# Shaping a nanobody against ribosomal RNA methyltransferase H

A phenylalanine is the lone aromatic residue in this site, amid aliphatic side chains, asparagines and a few charges. It belongs to ribosomal RNA large subunit methyltransferase H from an unclassified Candidatus Peregrinibacteria organism. Every structure and binding outcome here came from computation, not experiment.

Target sequence: MFKITLIVVGKIKKDYENLEKEFTKRIKSFADLQTIEIPEGKTNDKERNKVIEGERILTSLPNGDNAPIFITLDEHGQELNSIAFANLLNNEKNFGKGKILFVIGGPYGLSSSILNQAKMKLSLSKMTFTHQMARLFFLEQLYRAFTIIEKKTYHY

Starting nanobody: QVQLVESGGGSVQPGGSLRLSCVVSGYTFSNYMFGWFRQVPGKGLEWVSGIVRGTTLTYYADSVKGRFTISQDNAKNTVYLQMNSLKPEDTAMYYCAANDLNFFFFRTNTYWGKGTQVTVSS

This is the structural model for those sequences.
Amino acid sequence: MFKITLIVVGKIKKDYENLEKEFTKRIKSFADLQTIEIPEGKTNDKERNKVIEGERILTSLPNGDNAPIFITLDEHGQELNSIAFANLLNNEKNFGKGKILFVIGGPYGLSSSILNQAKMKLSLSKMTFTHQMARLFFLEQLYRAFTIIEKKTYHY
Amino acid sequence: QVQLVESGGGSVQPGGSLRLSCVVSGYTFSNYMFGWFRQVPGKGLEWVSGIVRGTTLTYYADSVKGRFTISQDNAKNTVYLQMNSLKPEDTAMYYCAANDLNFFFFRTNTYWGKGTQVTVSS
């Protein structure tokens, strides 16, 4: 089964919980989705928090030759339309290792050490979103990509 | 208008090496992936390798893994295929392609070069 690991920083806000659960449930009909929550950094220094969070992410990464393709969400990353994003997943399913790791940073983004290790930096939009909203939008886009791969009617 | 121009083909003995180049010009900014394909006389088109534009995300057919390396220079709009440990069965016309991340060929979003010949023989 196609495996997706989603590393996120911080807990989802209560107001967003039901939407996250709904899209997670829908995605799980297509793929083995696991979510790993990394605690946010708790210092007064934004850059120090990004470093702390990056170290926690690195500890959670699988090691070795069979590790999944590592993709970060980053506003400066490459934008894909919905069809291209579906093709990315389908390529990895059919011609790759059958597993992908996505990382979504905390309120201040990801450290440069994490960004530089990614095989690809993916952007949802040139607009800035809160990390909570980016997490929800990513899950919706991930579900949409699977409906495109499986030729369901969700994508118009 | 998108154009792809391959170069670097030629004749080489088994075990030798060649480096193919593909220069991409025109309206390629929406193309998300570069790839190499090959056609052996009397056989269909075979996918060889692909790279997601602007990334280090690469893919290889099983027949070339460990011997071929795809790379890109985005400043020059150029994609490369380094072919090492060449075998007679690698003899083919090699085509460069650009598309929307789709390995399933013959999509309307795929642009093709004219090809460059690679011949591996004693």

Numbering runs sequentially along each chain, without an antibody scheme. That phenylalanine, the target's F95, initially met the nanobody's framework W47 and CDR3 F103. CDR3 also lay along the target's helical A84, N87 and N91, while CDR2 reached strand residues I69 and M120 and loop residue K119. A script chose the replacements, applying them to the best design so far, the template. Replacements always refer to the nanobody.

Variant 1. L57F, in CDR2, made predicted binding much weaker. The leucine had rested against the target's I69 and K119, and with phenylalanine no reliable complex emerged. A rigid ring may fit poorly there.

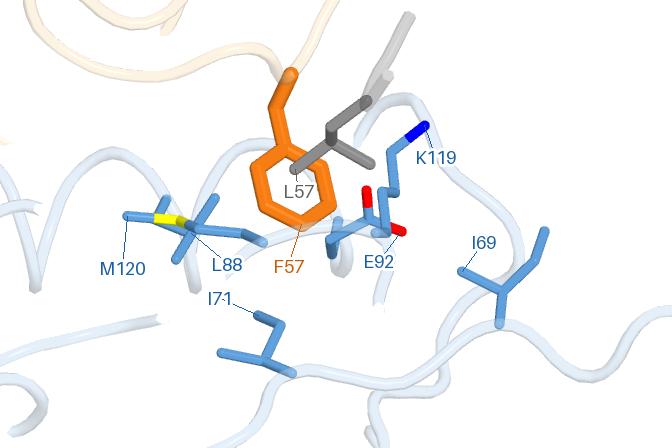
L57F near target I69, K119 and M120, with the old side chain gray, the new one orange and target residues blue. In every panel, a dashed line is a polar contact in that particular model; the discussion ignores those that don't recur across predictions.

Variant 2. L57Y also scored far below the template. Tyrosine gave no dependable arrangement to replace leucine's contacts with target I69 and K119, again suggesting that aromatic bulk was the problem.

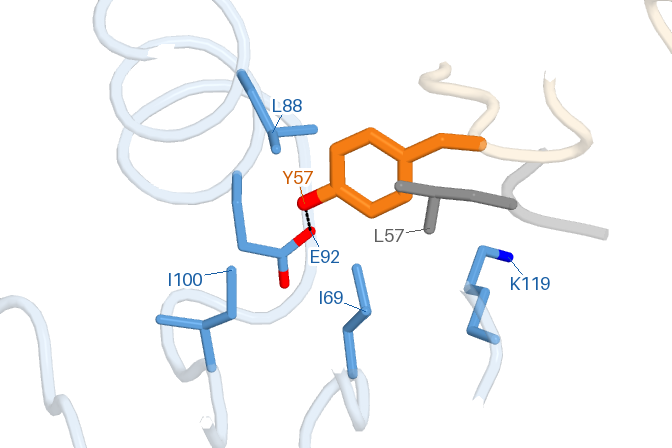
L57Y beside target I69, L88 and K119.

Variant 3. N99Q, in CDR3, brought a large predicted gain and became the template. Asparagine had made no consistent contact, whereas glutamine, one methylene longer, hydrogen-bonded to target N91. The nanobody also shifted: its N31 bonded to target Q78, its M33 met N91, and its L101 formed a backbone-to-backbone hydrogen bond with A84. The extra reach probably helped settle the whole interface.

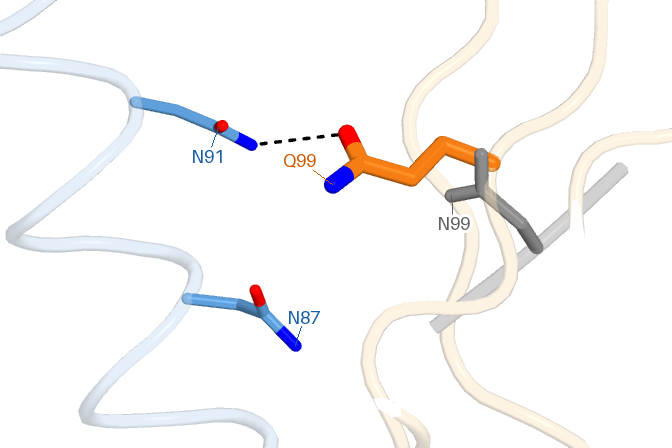
N99Q with target N87 and N91.

Variant 4. With F104P, in CDR3, predicted binding was stronger, and the replacement was kept. Phenylalanine had touched target I83, N87 and N90; proline retained only I83. However, the nanobody's F105 gained a backbone hydrogen bond to target N87, and its F106 reached K151. Proline restricts the backbone and may have positioned these neighbors better.

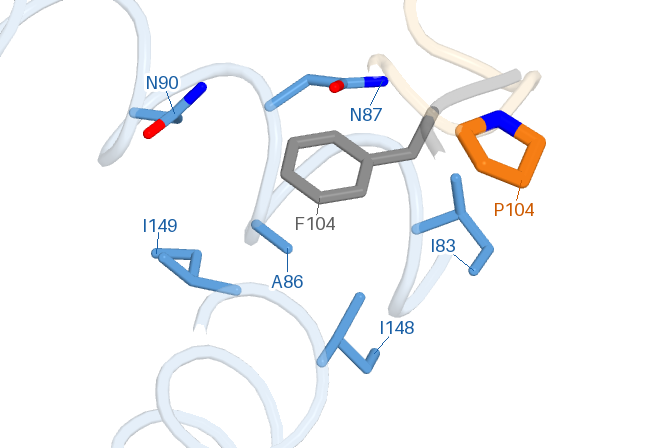
F104P near target I83, N87 and N90.

Variant 5. M33N + R53N + L57F + F105S, spanning all three CDRs, was predicted to destabilize the complex severely. In the template, M33 had met target N91, R53 had grazed Q78, L57 had held I69 and K119, and F105 had engaged N87, N90 and I149. The variant could not be placed reliably. L57F had been damaging alone, so little can be said about the others.

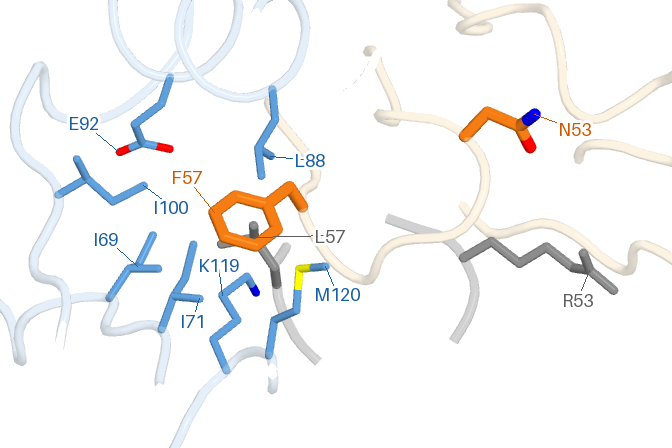
L57F and R53N, with target residues including I69, K119 and M120.

Variant 6. F103Y, in CDR3, left predicted binding essentially unchanged, so the template stayed. Both residues hydrogen-bonded to target N87 through their backbone, an interaction that does not need a particular ring.

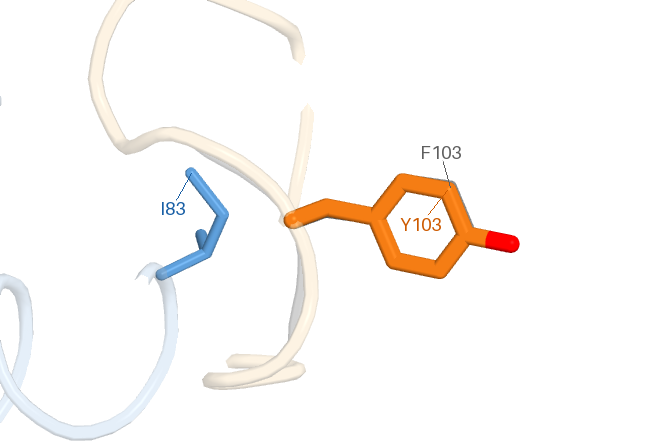
F103Y beside target I83.

Variant 7. L101Y, in CDR3, produced a large predicted loss. Leucine had nestled against target A84 and N87 while its backbone bonded to both. Tyrosine yielded no trustworthy complex, perhaps because it was too large to sit so close to the helix.

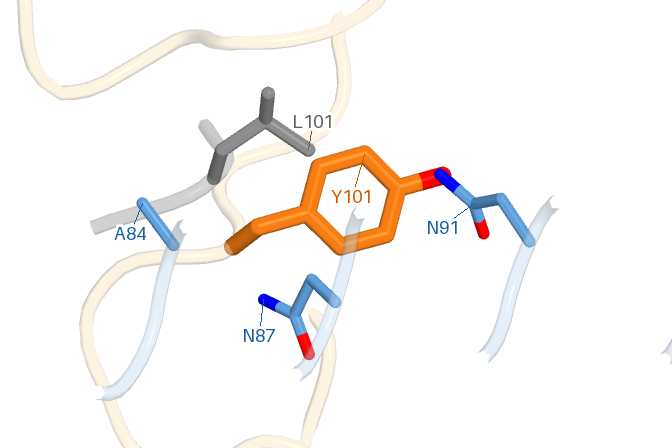
L101Y with target A84, N87 and N91.

Variant 8. F105Y, in CDR3, scored about level with the template and was not kept. Phenylalanine had touched target N90 and I149, with a backbone hydrogen bond to N87. Tyrosine instead bonded to the backbone of I149, apparently an even trade.

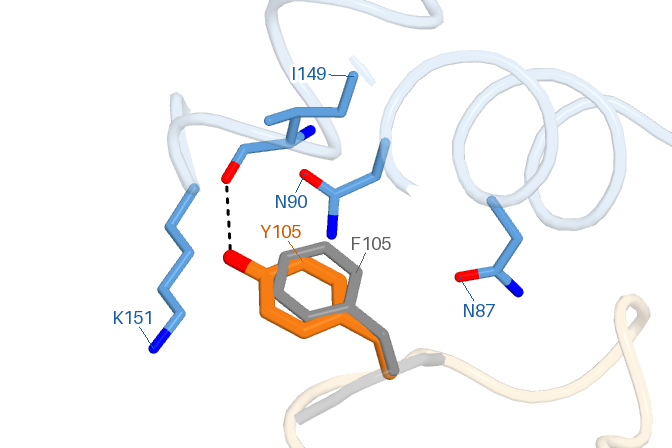
F105Y near target N87, N90 and I149.

Variant 9. Predicted binding was weaker with D100E, in CDR3. Both acids only brushed target N87, but the nanobody's F105 lost its backbone bond to that residue. The longer side chain may have disturbed the loop indirectly.

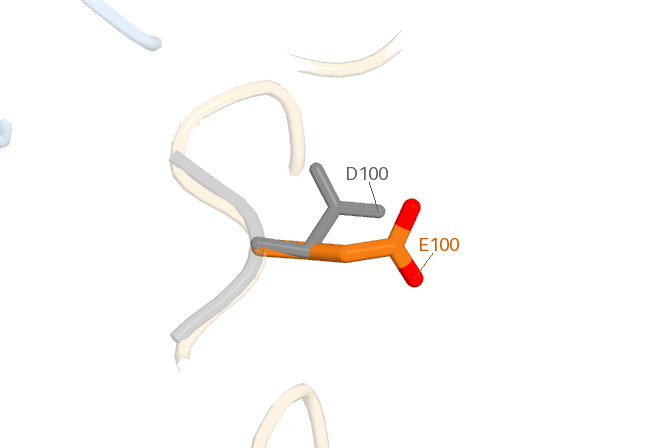
D100E, with no target residue close enough to draw.

Variant 10. Y59A, in CDR2, scored far below the template. Tyrosine had hydrogen-bonded to target E92 and lain against E92, F95 and G96. Alanine offers neither a broad surface nor a hydroxyl, which may explain why no reliable placement was found.

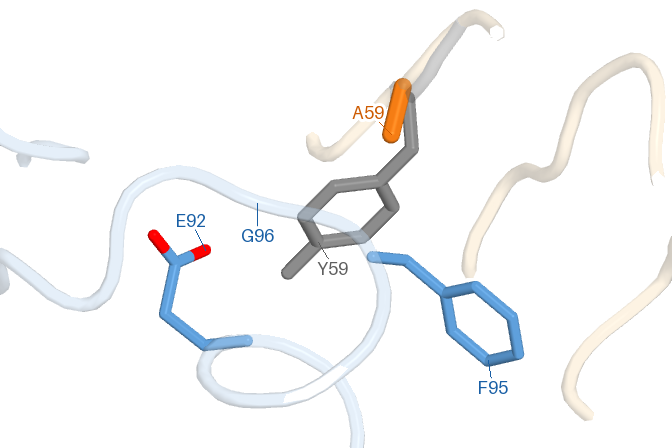
Y59A laid onto the earlier design's pose, near target E92, F95 and G96.

Variant 11. M33R, in CDR1, was predicted to destabilize the complex greatly. Methionine had leaned on target N91, and arginine left the binding geometry uncertain. A bulky charged group plausibly suits this uncharged spot poorly.

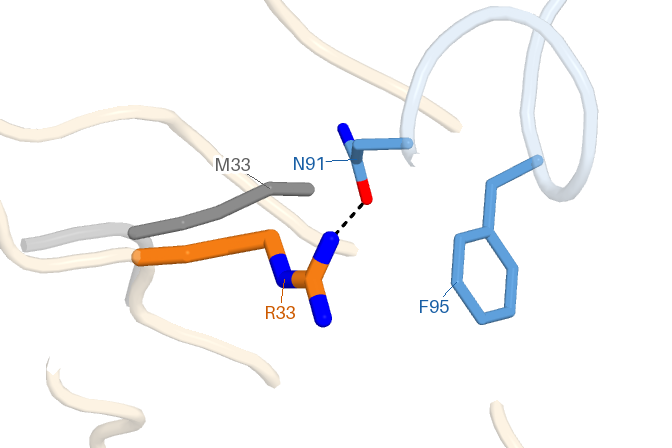
M33R beside target N91 and F95.

Variant 12. R53H + T55Y + Y59S + Q99N, in CDR2 and CDR3, gave a large predicted loss. The old residues had touched target Q78, M120, the E92 patch and N91, respectively, and the new set gave no credible complex. Losing the ring at 59 and the reach at 99 are both plausible causes, but neither was isolated here.

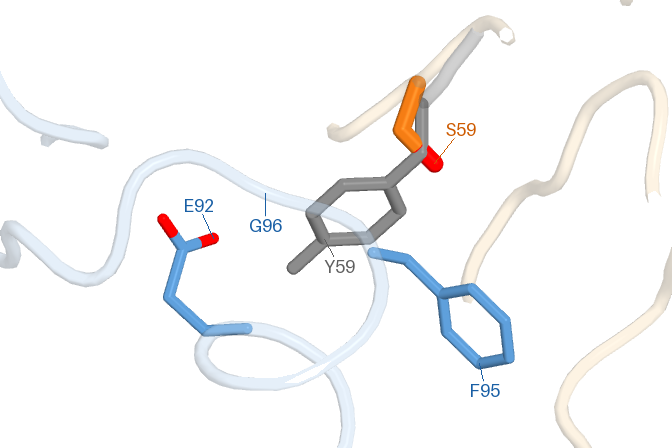
Y59S laid onto the earlier design's pose, with target E92, F95 and G96.

Variant 13. T56D + L57I + F103Q + R107G, in CDR2 and CDR3, was predicted to stabilize the complex and became the template. D56 kept the backbone-to-backbone bond with target K119 and lay against that lysine, where a negative charge could help, though threonine's additional hydrogen bond disappeared. I57 lost leucine's backbone bond but retained contact with I69 and K119 and added the hydrophobic M120. Q103 preserved the backbone bond to target N87, and position 107 had no lasting contact before or after. Elsewhere, the nanobody's V52 met target L88, while its F105 lost the bond to N87. No single replacement can take the credit.

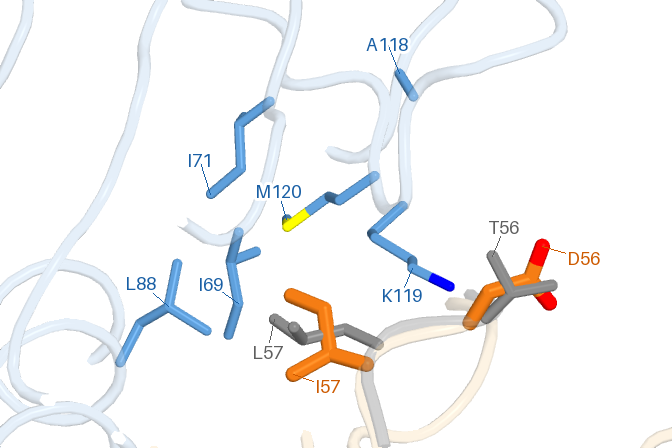
L57I and T56D near target I69, K119 and M120.

Variant 14. P104Y, in CDR3, made no appreciable difference to predicted binding, and proline stayed. Tyrosine kept the contact with target I83 and added I148. Proline was apparently not essential in this template, and the extra contact brought no clear benefit.

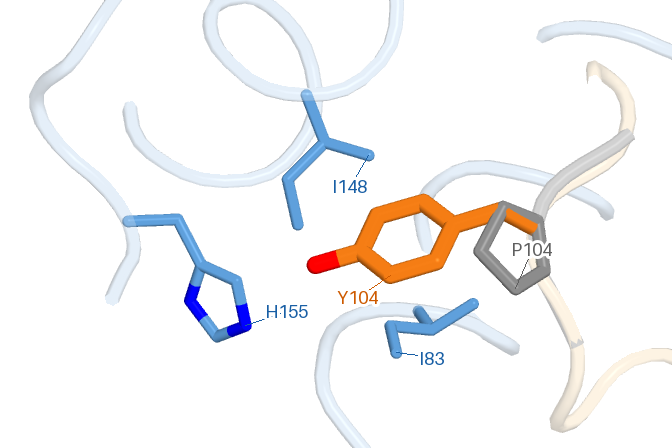
P104Y with target I83, I148 and H155.

Variant 15. For T55S + Q99N + Q103Y + P104F, in CDR2 and CDR3, predicted binding was much weaker. S55 still touched target M120 and Y103 still bonded to N87, but F104 left I83 and only skimmed N87. N99 lost the bond to target N91, and the nanobody's M33 left N91 and F95; new contacts elsewhere did not compensate. Given variant 3, shortening residue 99 is a likely contributor.

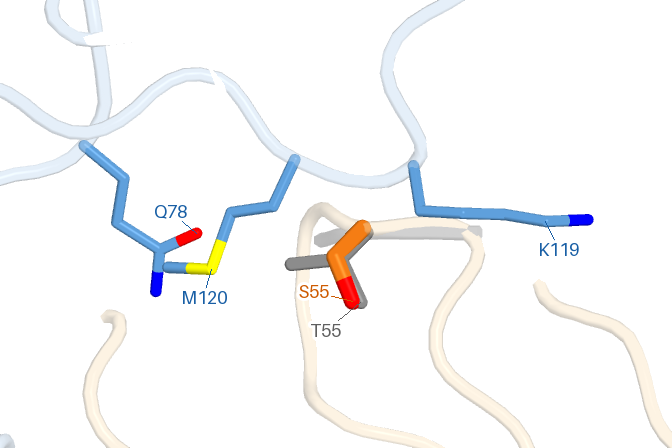
T55S near target Q78, K119 and M120.

Variant 16. L101F, in CDR3, scored below the template. Phenylalanine kept leucine's contacts and backbone bonds with target A84 and N87 and also reached L88 and N91, while the nanobody's Q99 gained a bond to N87. These contacts do not explain the loss, although variant 7 also suggested that rings fit poorly here.

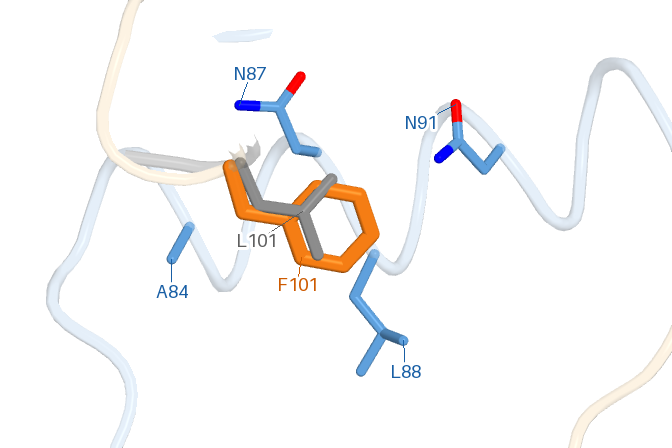
L101F against target A84, N87, L88 and N91.

Variant 17. A large predicted loss followed D56G + Q99N + P104Y + F106Y, in CDR2 and CDR3. G56 gave up the backbone bond to target K119, N99 lost N91, and the nanobody's N31 and M33 let go of Q78, L80 and N91. Y104, which left target I83, and the newly engaged Y106 formed backbone bonds to N87, and Y106 also met F95. Those additions seemingly could not offset the lost anchors.

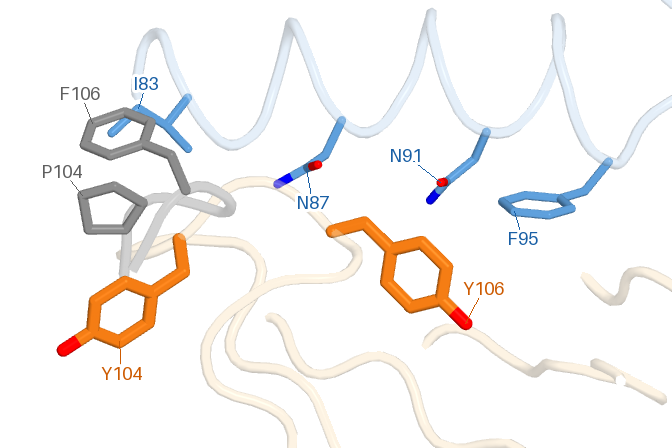
F106Y and P104Y near target I83, N87 and F95, with the old binder laid onto the new pose.

Variant 18. N31G + T55I + N102I + F105L, across all three CDRs, made predicted binding much weaker. The nanobody shifted, and G31 lost asparagine's contacts with target Q78 and L80. I55 added Q78 to its M120 contact, I102 settled against A86, N87, I148 and I149 where asparagine had made only glancing contacts, and L105 moved from I149 to K151. The nanobody's V52 left target L88, and its D56 lost the backbone pairing with K119, though another hydrogen bond formed there. The new hydrophobic contacts may have come at the expense of a better placement.

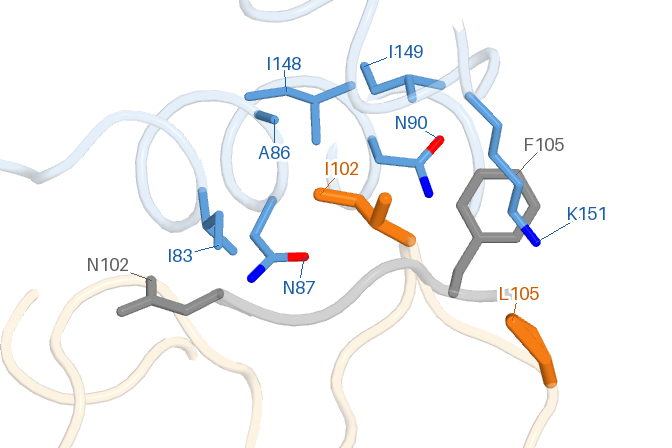
N102I and F105L near target N87, I149 and K151, with the old binder laid onto the new pose.

The best design was variant 13, carrying T56D + L57I + N99Q + F103Q + F104P + R107G. Its predicted binding was much stronger than the starting nanobody's, and its interface was modelled with confidence.

Final nanobody: QVQLVESGGGSVQPGGSLRLSCVVSGYTFSNYMFGWFRQVPGKGLEWVSGIVRGTDITYYADSVKGRFTISQDNAKNTVYLQMNSLKPEDTAMYYCAAQDLNQPFFGTNTYWGKGTQVTVSS

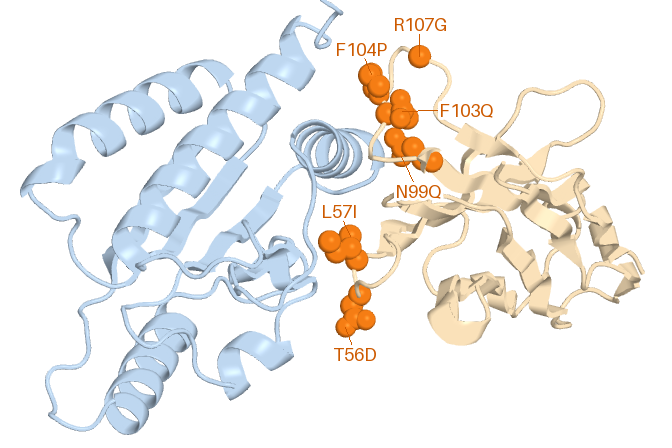
The final complex, with the target pale blue, the nanobody pale orange and side chains that differ from the start as orange spheres.

Along the target's helix, the predictions favor a binder with glutamine at 99 to reach N91, leucine at 101 against A84 and N87, and methionine at 33 beside N91 and F95. They favor tyrosine at 59 to cover F95 and bond to E92, and a branched aliphatic residue at 57 against I69 and M120. Worth preserving too are the binder's backbone bond from 56 to target K119 and its N31 bond to Q78, although neither was tested alone. Binder positions 103 to 105 appear more tolerant. The predictions argue against aromatic rings at 57 or 101, arginine at 33, glutamate at 100, and shorter side chains at 59 or 99.